Interviewer: The target is a solute-binding protein family 3/N-terminal domain-containing protein from Lachnospiraceae.

Its sequence is: MKRTTFSKVITAGLFASFLTASLTGCGGSSVPAASDTAASETTKAPEEAAKEVKTIHAVTGGGPKPYVFVDENNQPTGYDIEVLKAAFDIIPEYDLDIEVTDFSSVFAGLSAGKYQIGVNNFSYNEERSKSYLYSLPYDKVSYVFVYGKDKQPVTSLKDAAGFSFEGGAGVSVTNAIESWNDLNPDAKIDITYTEADTTVTLQHIQDGETDFGIIDGPMYTAYVDEYGFDINKHEIPDEETKLIADNLYAYFLLPKGEEELREVLDEAIIKLKEDGTLKKLSEQFFGGVDQSPEKEKLEAGKTN

The starting minibinder is: GNEEIREAIEFLEEQASIVEAMLKITRAQLKENKGKDPKLNQELRYKLMSLHKIKDMLKAMIRELKRMLV

Backbone model:
């Protein structure tokens, strides 16, 4: 009781103190002369090409972590962002500028030509492909079943018959479970609809209030690392993952008319796969897991 | 005008920095208590979730103010 009251008081006090304590003008104290990369440490040989270096403007909605997030210096980072940065490090014709905006503005900004690249772990969608170009993939999507520490493992949807699941209306994972239930009326999963935050639904799984969940693999790792949940996971097989996502991969988006930029970006993605950069970045952001696409997937995309 | 907007942005960025420091402290507390007091761990998770919501609110406010710059 005191701890719950204390937590509420701290939260409210934090907010109030936060607003109050911020009155002091620390007027321009230390120049946060950003030790910003000023890229000035560039040891790039002076390869001042005769050609002008064009700035490419990329845009992101700023999440979800660990694919896209904003660091403590309010700069975009994450697997998707660092792959794009690495690609542009080997494209001498272009500089890269990445802007964070509301996700709802990403598509409009691409269509209007304000941005040339959208970065948000985009899956393939046939309707979207009518309006945008897709790069080669740089990520293979994964999902995990999540279940309590003392529970029997959940390894397939059929093994979850009669189990409780907390879903969101209109969420793709939930839609997939609904479709599975329609096709398997004698093995239905018991869906409860909620608007609760993922942290709350994972707490319910840990406490045994919900039998299992489904979450993106890297996101599972990020939640366990951040919040210290004591829960288990099991990777969802590719065939069941296809029920959740029509395509197993994630892509950059470009507006129509940027075919040359896409081709240059695609070549860079292939080089990053070949030299191990995709694997290294994937392992860095995904807890040692390599989610880079298979060579065969990238080779197949080259012929298009 | 723009000067007042820039001052508000700077103020909110400082508040976001304070929230980041509190997140680091709360994460460390949660890691230290892993496998120990489950009631305390749940309270620390709740605190951590609340701090993330405050940080998200601050970032959204900063983004809106930056859109108002001419």
């Amino acid at each position: 009781m005191k701890r719950t009251t204390f937590s509420k008081v701290i939260t409210a006090g934090l907010f109030a103190s936060f607003l109050t304590a911020s009155l002091t003008g620390c007027g321009g104290s230390s120049v946060p002369a950003a030790s910003d990369t000023a890229a000035s440490e560039t040891t790039k040989a002076p390869e001042e090409a005769a050609k002008e270096v064009k700035t490419i403007h990329a845009v992101t909605g700023g999440g979800p972590k660990p694919y896209v997030f904003v660091d403590e210096n309010n700069q975009p980072t994450g697997y998707d962002i660092e792959v794009l940065k690495a690609a542009f490090d080997i494209i001498p014709e272009y500089d890269l500028d990445i802007e964070v905006t509301d996700f709802s503005s990403v598509f409009a900004g691409l269509s209007a030509g304000k941005y040339q690249i959208g970065v948000n772990n985009f899956s393939y969608n046939e309707e979207r492909s009518k309006s945008y170009l897709y790069s080669l993939p740089y990520d293979k999507v994964s999902y995990v079943f999540v279940y309590g520490k003392d529970k029997q493992p959940v390894t397939s949807l059929k093994d979850a018959a009669g189990f409780s699941f907390e879903g969101g209306a209109g969420v793709s994972v939930t839609n997939a479970i609904e479709s599975w239930n329609d096709l398997n009326p004698d093995a239905k999963i018991d869906i409860t609809y909620t608007e609760a935050d993922t942290t709350v639904t994972l707490q319910h799984i840990q406490d045994g209030e919900t039998d299992f969940g489904i979450i993106d693999g890297p996101m599972y790792t990020a939640y366990v690392d951040e919040y210290g949940f004591d829960i288990n996971k099991h990777e969802i097989p590719d065939e069941e993952t296809k029920l959740i996502a029509d395509n197993l991969y994630a892509y950059f988006l470009l507006p129509k008319g940027e075919e040359e930029l896409r081709e240059v970006l695609d070549e860079a993605i292939i080089k990053l796969k070949e030299d191990g950069t995709l694997k290294k970045l994937s392992e860095q952001f995904f807890g040692g897991v390599d989610q880079s696409p298979e060579k065969e997937k990238l080779e197949a995309g080259k012929t298009n | 005008g723009n000067e007042e907007i820039r001052e508000a942005i700077e103020f909110l960025e400082e508040q976001a920095s304070i929230v980041e420091a509190m997140l680091k402290i709360t994460r460390a507390q949660l890691k230290e208590n892993k496998g120990k007091d489950p009631k305390l761990n749940q309270e620390l998770r709740y605190k951590l979730m609340s701090l993330h919501k405050i940080k998200d609110m601050l970032k959204a406010m900063i983004r809106e103010l930056k859109r108002m710059l001419v």

Designer: Every structure and every effect on binding here is a computed prediction, not a measurement.

Interviewer: Is the binder variant with E14I and K59Q a gain or a loss?

Designer: A large predicted gain, so it becomes the parent. On helix 2, K59 rests against target V70. In a shifted pose, Q59 hydrogen-bonds to the backbone of target D71 and, through its own backbone, to target N74. Binder Y46 also picks up target V200 and Q203, and binder K53 forms a salt bridge with target D197. Position 14, on helix 1, makes no lasting contact, but the swaps come together and neither can claim the credit.

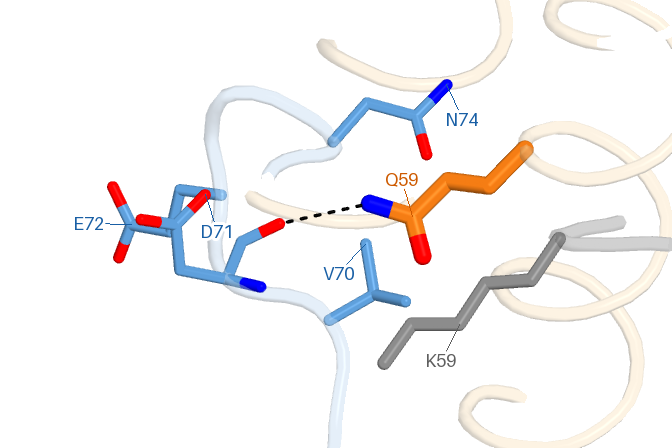
K59Q, with the old side chain gray, the new one orange, and target V70, D71, E72 and N74 blue. Here and below, any dashes link polar atoms that lie close in one sampled model; a bond that most other predictions lack is treated as absent in the text.

Interviewer: Verdict on R27K with L30I?

Designer: Detrimental, by prediction. On helix 1, K27 keeps the salt bridge to target E226 and adds target D225, while I30 only grazes target Y227, where leucine sits snugly. An added charge pair need not improve a design.

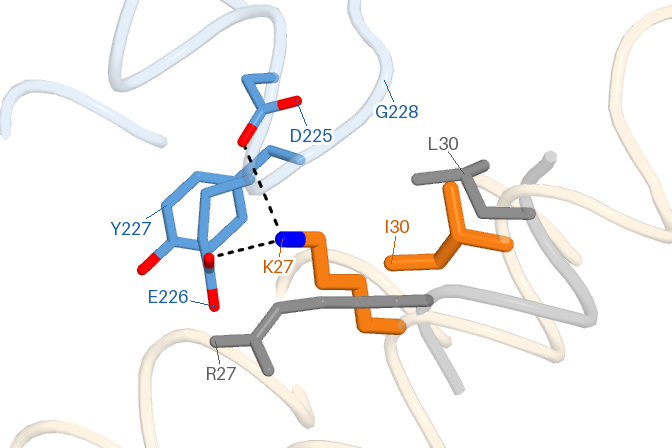
R27K and L30I beside target D225, E226, Y227 and G228.

Interviewer: What would you expect from K24Y and H52Y?

Designer: Expect much weaker binding, with no reliable placement of the binder. In the parent, K24 just brushes target E72, and H52 hydrogen-bonds to target E226. The longer tyrosine may not fit where histidine makes that bond, though either swap could be responsible.

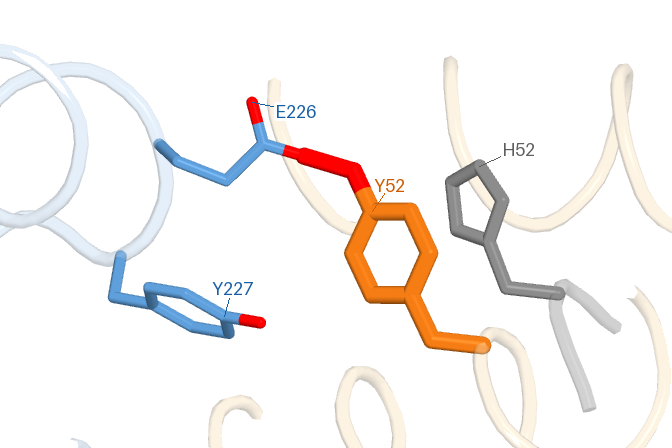
H52Y beside target E226 and Y227.

Interviewer: Is binding diminished with I62T and R63K?

Designer: Yes, sharply in the prediction, and no convincing pose emerges. The parent's R63 hydrogen-bonds to target N74 and lies against it and target V100, while I62 hardly reaches N74. Lysine may be a poor substitute for arginine's broad, flat tip, or threonine may unsettle helix 2.

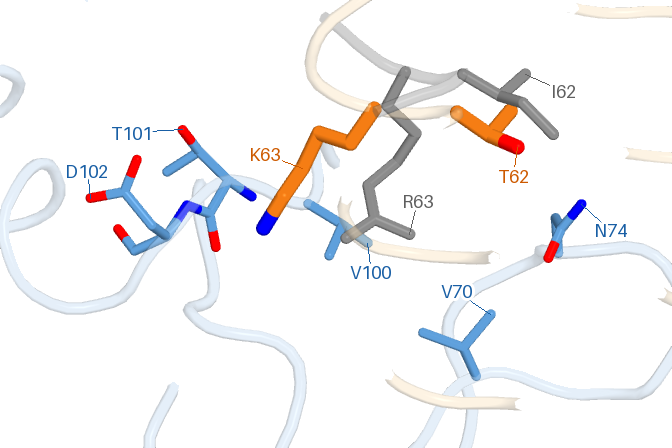
R63K and I62T near target V70, N74, V100 and D102.

Interviewer: Gain or loss for Q42S with M57E?

Designer: A predicted loss. Q42 leans on target Q203, which the shorter serine scarcely reaches, and position 57 has no stable contact either way. Binder H52 gains target Y227, but Y46 and K53 lose their target partners, which suggests that helix 2 sits less well.

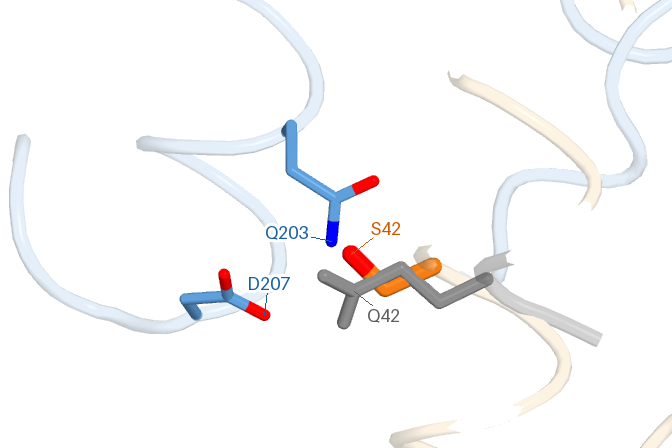
Q42S beside target Q203 and D207.

Interviewer: Your verdict on I5R and E20N?

Designer: Computed as detrimental. Position 5 stays out of the interface. N20 still touches target E72 and removes a pairing of negative charges, which sounds helpful. Yet as the pose moves, binder Y46 leaves target Q203 and binder K53 loses its bridge to target D197, perhaps outweighing that relief.

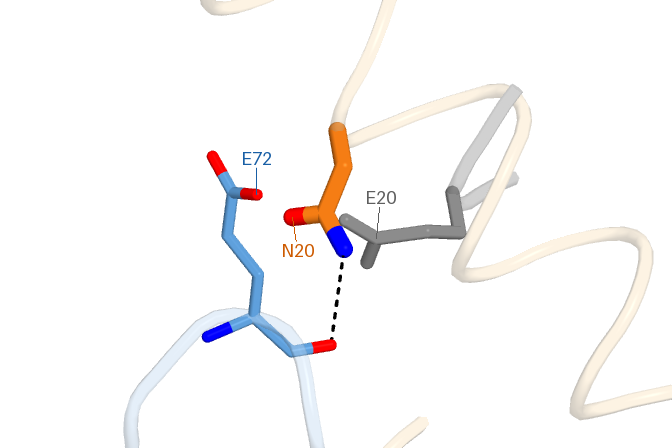
E20N beside target E72.

Interviewer: What should I expect from L12V and Q29F?

Designer: Expect roughly unchanged binding. The pose moves, but neither helix 1 position holds a consistent target contact before or after. The parent stays.

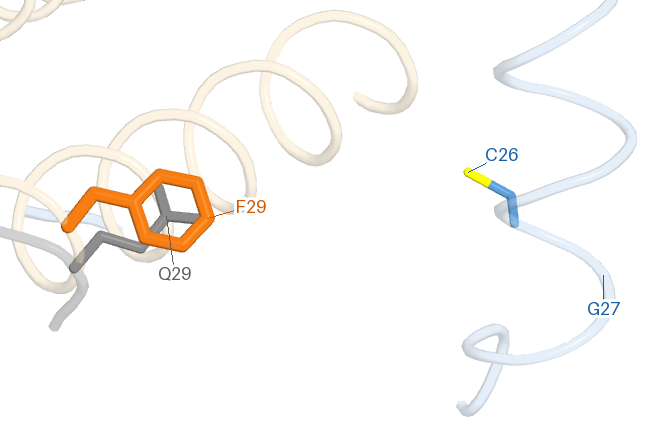
Q29F near target C26 and G27.

Interviewer: Do R45F and K47H diminish binding?

Designer: Yes, greatly, as modelled, leaving no dependable pose. Binder R45 hydrogen-bonds to target Q203 and the backbone of target Y227 and G228, while lying against Y227 and F229. A phenylalanine side chain cannot donate those bonds. Since binder K47 has no regular partner, R45F is the likelier cause.

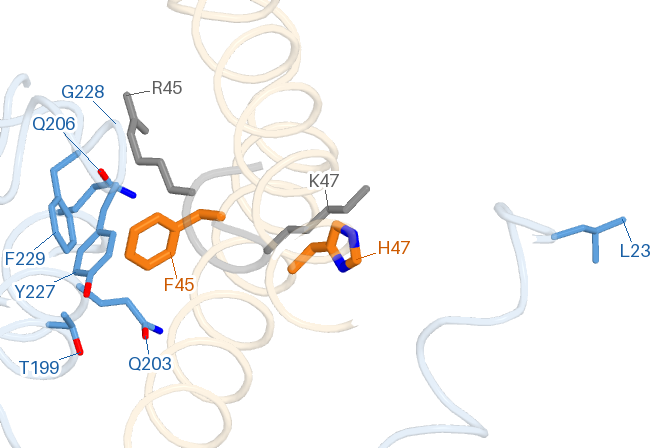
R45F and K47H with target Q203, Y227, G228 and F229.

Interviewer: Is E20K with R27H a gain or a loss?

Designer: A loss, by prediction. K20 hydrogen-bonds to the backbone of target E72, and H27 to that of target E226, but the salt bridge to E226 disappears. Histidine is mostly uncharged, so it may suit this acidic spot poorly.

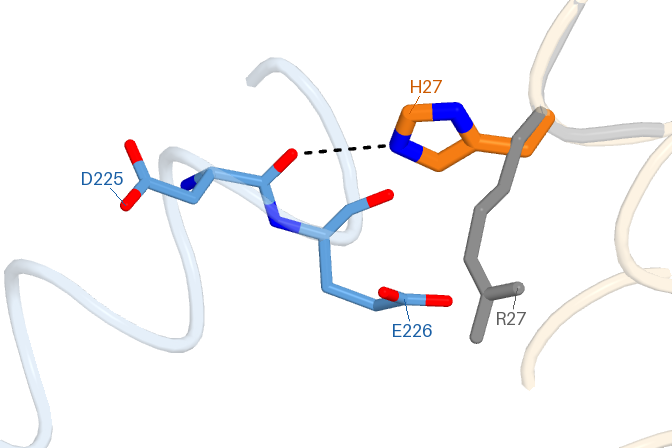
R27H near target D225 and E226, with the old binder laid onto the new pose.

Interviewer: Verdict on E4N, K53R, K55T and E64I?

Designer: Strongly detrimental in the prediction. R53 keeps the salt bridge to target D197 but no longer nestles against it. T55 gives up a faint touch on target E72, and binder E20 also slips off that residue. Positions 4 and 64 remain unengaged. These modest changes don't fully explain so large a drop.

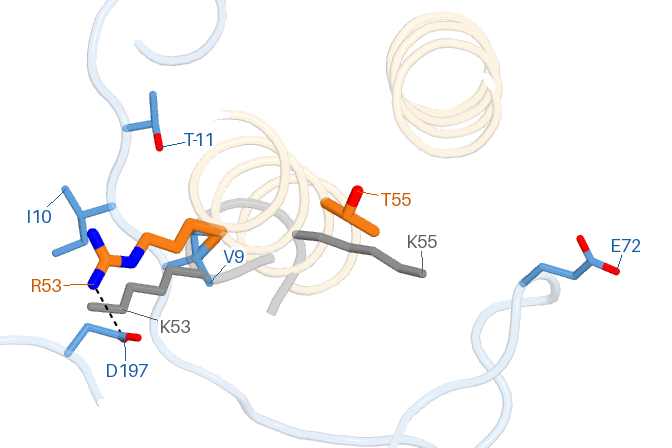
K53R and K55T with target I10, E72 and D197.

Interviewer: What would you expect from A8M, E20F, L23I and R27K?

Designer: Expect stronger binding; this is the new parent. F20 lies against target E72 without glutamate's repulsion, and K27 preserves the salt bridge to target E226. I23 skims E226, and M8 has no settled contact. A nonpolar residue at 20 plausibly helps, though it isn't isolated. R27K has now appeared in both a loss and a gain.

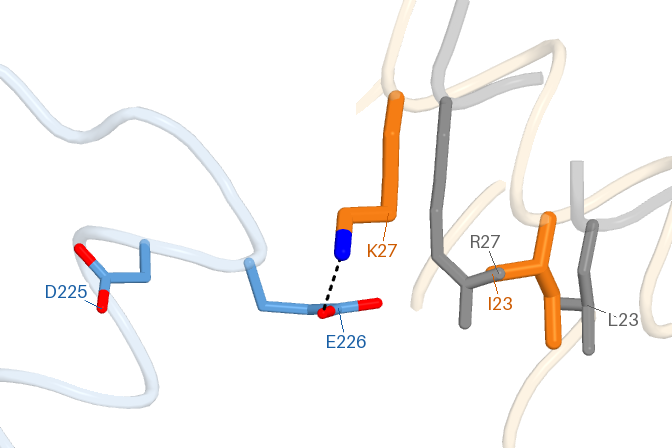
R27K and L23I beside target D225 and E226.

Interviewer: Is binding diminished by R45K with L48K?

Designer: Yes, severely, the prediction says, and the binder finds no trustworthy position. L48 sits against target E226 and Y227, so lysine there may bury a charge awkwardly. At 45, lysine keeps the charge but probably cannot reproduce arginine's spread of hydrogen bonds.

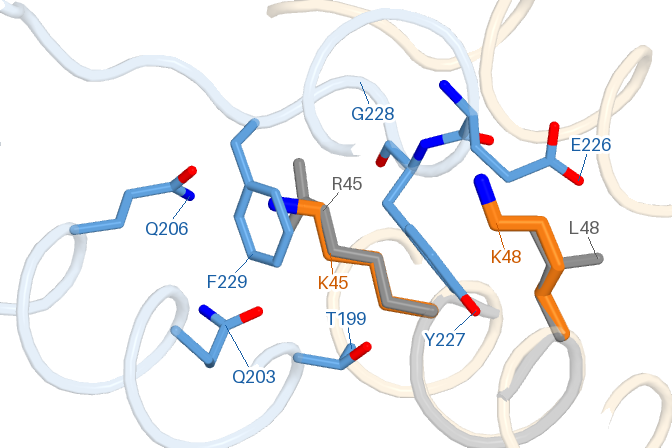
R45K and L48K near target Q203, E226, Y227 and F229, with the variant laid onto the parent's pose.

Interviewer: And R45Y with L48M, gain or loss?

Designer: A predicted loss. Y45 still lies against target Y227 and F229 and hydrogen-bonds to target Q206, but arginine's bonds are gone. M48 keeps only Y227, and binder Q42 and Y46 lose their contacts. New contacts from binder K27 and K34 apparently don't compensate.

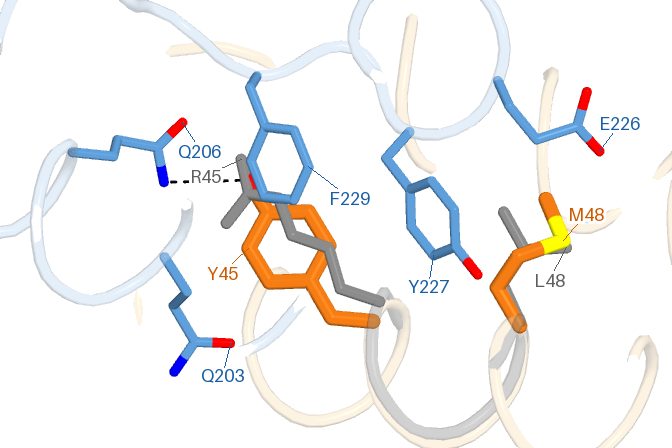
R45Y and L48M near target Q203, Q206, Y227 and F229, with the old binder laid onto the new pose.

Interviewer: Verdict on F20Y, Q42S, M49E and M68H?

Designer: Highly detrimental, as computed. M49 spans target D197, T199 and V200. Glutamate there hydrogen-bonds to T199 but brings a negative charge close to D197, a likely penalty. S42 only brushes target Q203, and binder Y46 disengages, as in the earlier Q42S variant. Y20 stays on target E72 and H68 reaches target V31, but no single swap can be blamed.

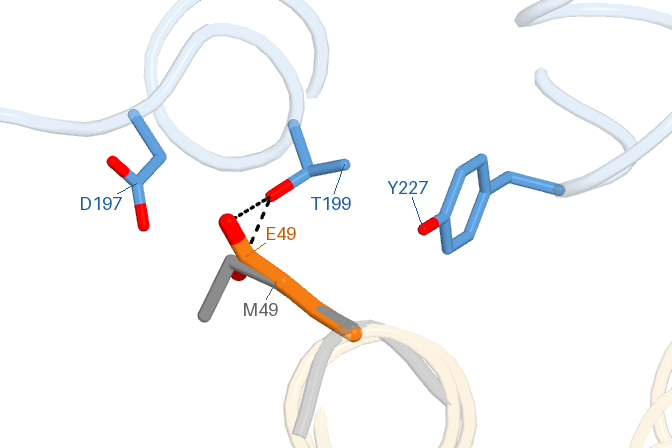
M49E near target D197, T199 and Y227, with the old binder laid onto the new pose.

Interviewer: What do you expect from F20I and L30I?

Designer: Expect stronger binding, and both swaps pass into the parent. I20 rests on target E72 as phenylalanine does, while I30 loosens the contact with target Y227. The pose adjusts, but these contacts don't explain the gain. L30I also appears in an earlier loss, so either F20I drives this or the context matters.

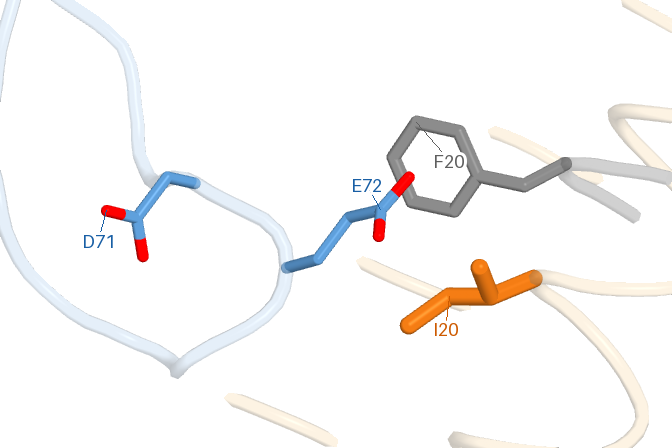
F20I beside target D71 and E72.

Interviewer: Is binding diminished with I54L, K55Y, R63Q and R67M?

Designer: Yes, by a wide predicted margin. Q63 loses the hydrogen bond to target N74, and M67 loses the salt bridge to target E99 and the bond to the backbone of target V100. L54 keeps target F15 but drops I10, and Y55 merely grazes N74. The polar links from binder K53 and Q59 go too. The arginines may help hold this end of helix 2 in place.

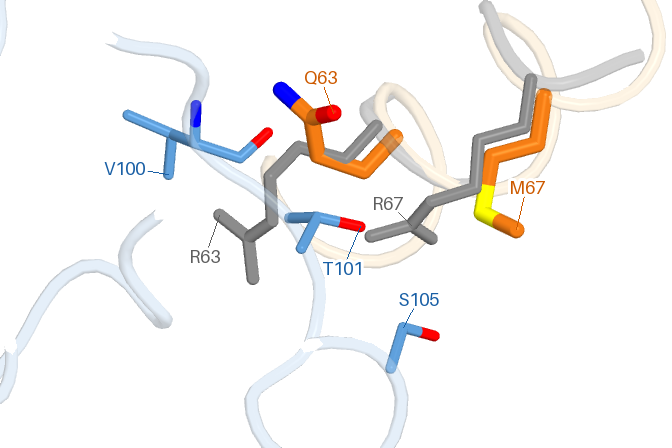
R67M and R63Q near target V100, T101 and S105, with the old binder laid onto the new pose.

Interviewer: Gain or loss for Y46Q, L51H, K53E and I54L?

Designer: A predicted loss. In the parent, Y46 covers target V200 and Q203, L51 and I54 meet target I10, I54 also meets target F15, and K53 pairs with target D197. None of the replacements keeps a firm contact, and binder M49 loses target T199 and V200. Less nonpolar surface and a reversed charge could both contribute.

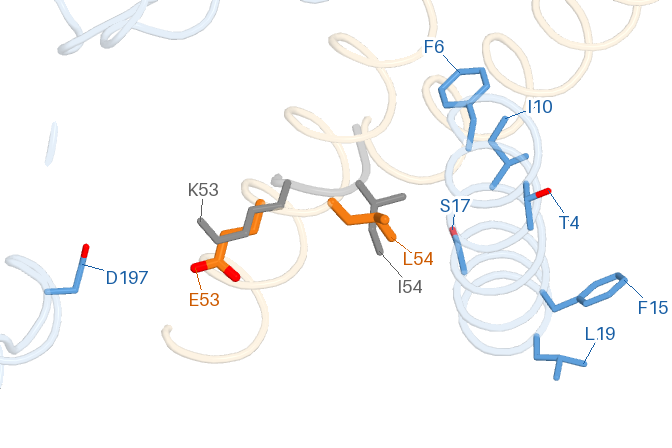
I54L and K53E with target I10, F15, L19 and D197.

Interviewer: Which design comes out best overall?

Designer: The parent carrying A8M, E14I, E20I, L23I, R27K, L30I and K59Q. It is predicted to bind far better than the start, with a confidently modelled interface.

Its sequence is: GNEEIREMIEFLEIQASIVIAMIKITKAQIKENKGKDPKLNQELRYKLMSLHKIKDMLQAMIRELKRMLV

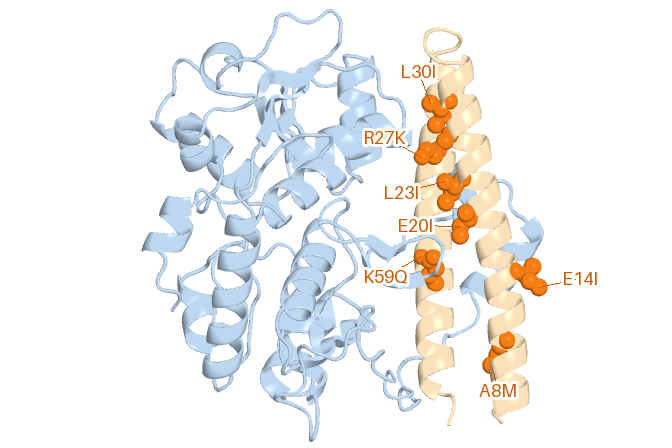
The final complex, with the target pale blue, the binder pale orange, and side chains that differ from the start as orange spheres.

Interviewer: What does this target want from a binder?

Designer: The swaps come in groups, so each preference is an inference. The predictions favor an interface carried mainly by binder helix 2. R45 bonds to target Q203 and the backbone at Y227 and G228, H52 to target E226, and Q59 and R63 to the target's N74 region, while Q42 reaches Q203. Nonpolar bulk suits binder Y46, L48 and M49, around target V200 and Y227, and binder L51 and I54, around target I10 and F15.

They also favor positive charges at binder 27, 53 and 67, facing target E226, D197 and E99 respectively, and a nonpolar residue such as isoleucine at binder 20, against target E72. They disfavor variants that put acids near target D197, shorten binder Q42, enlarge binder H52, or replace the binder's arginines at 45, 63 and 67.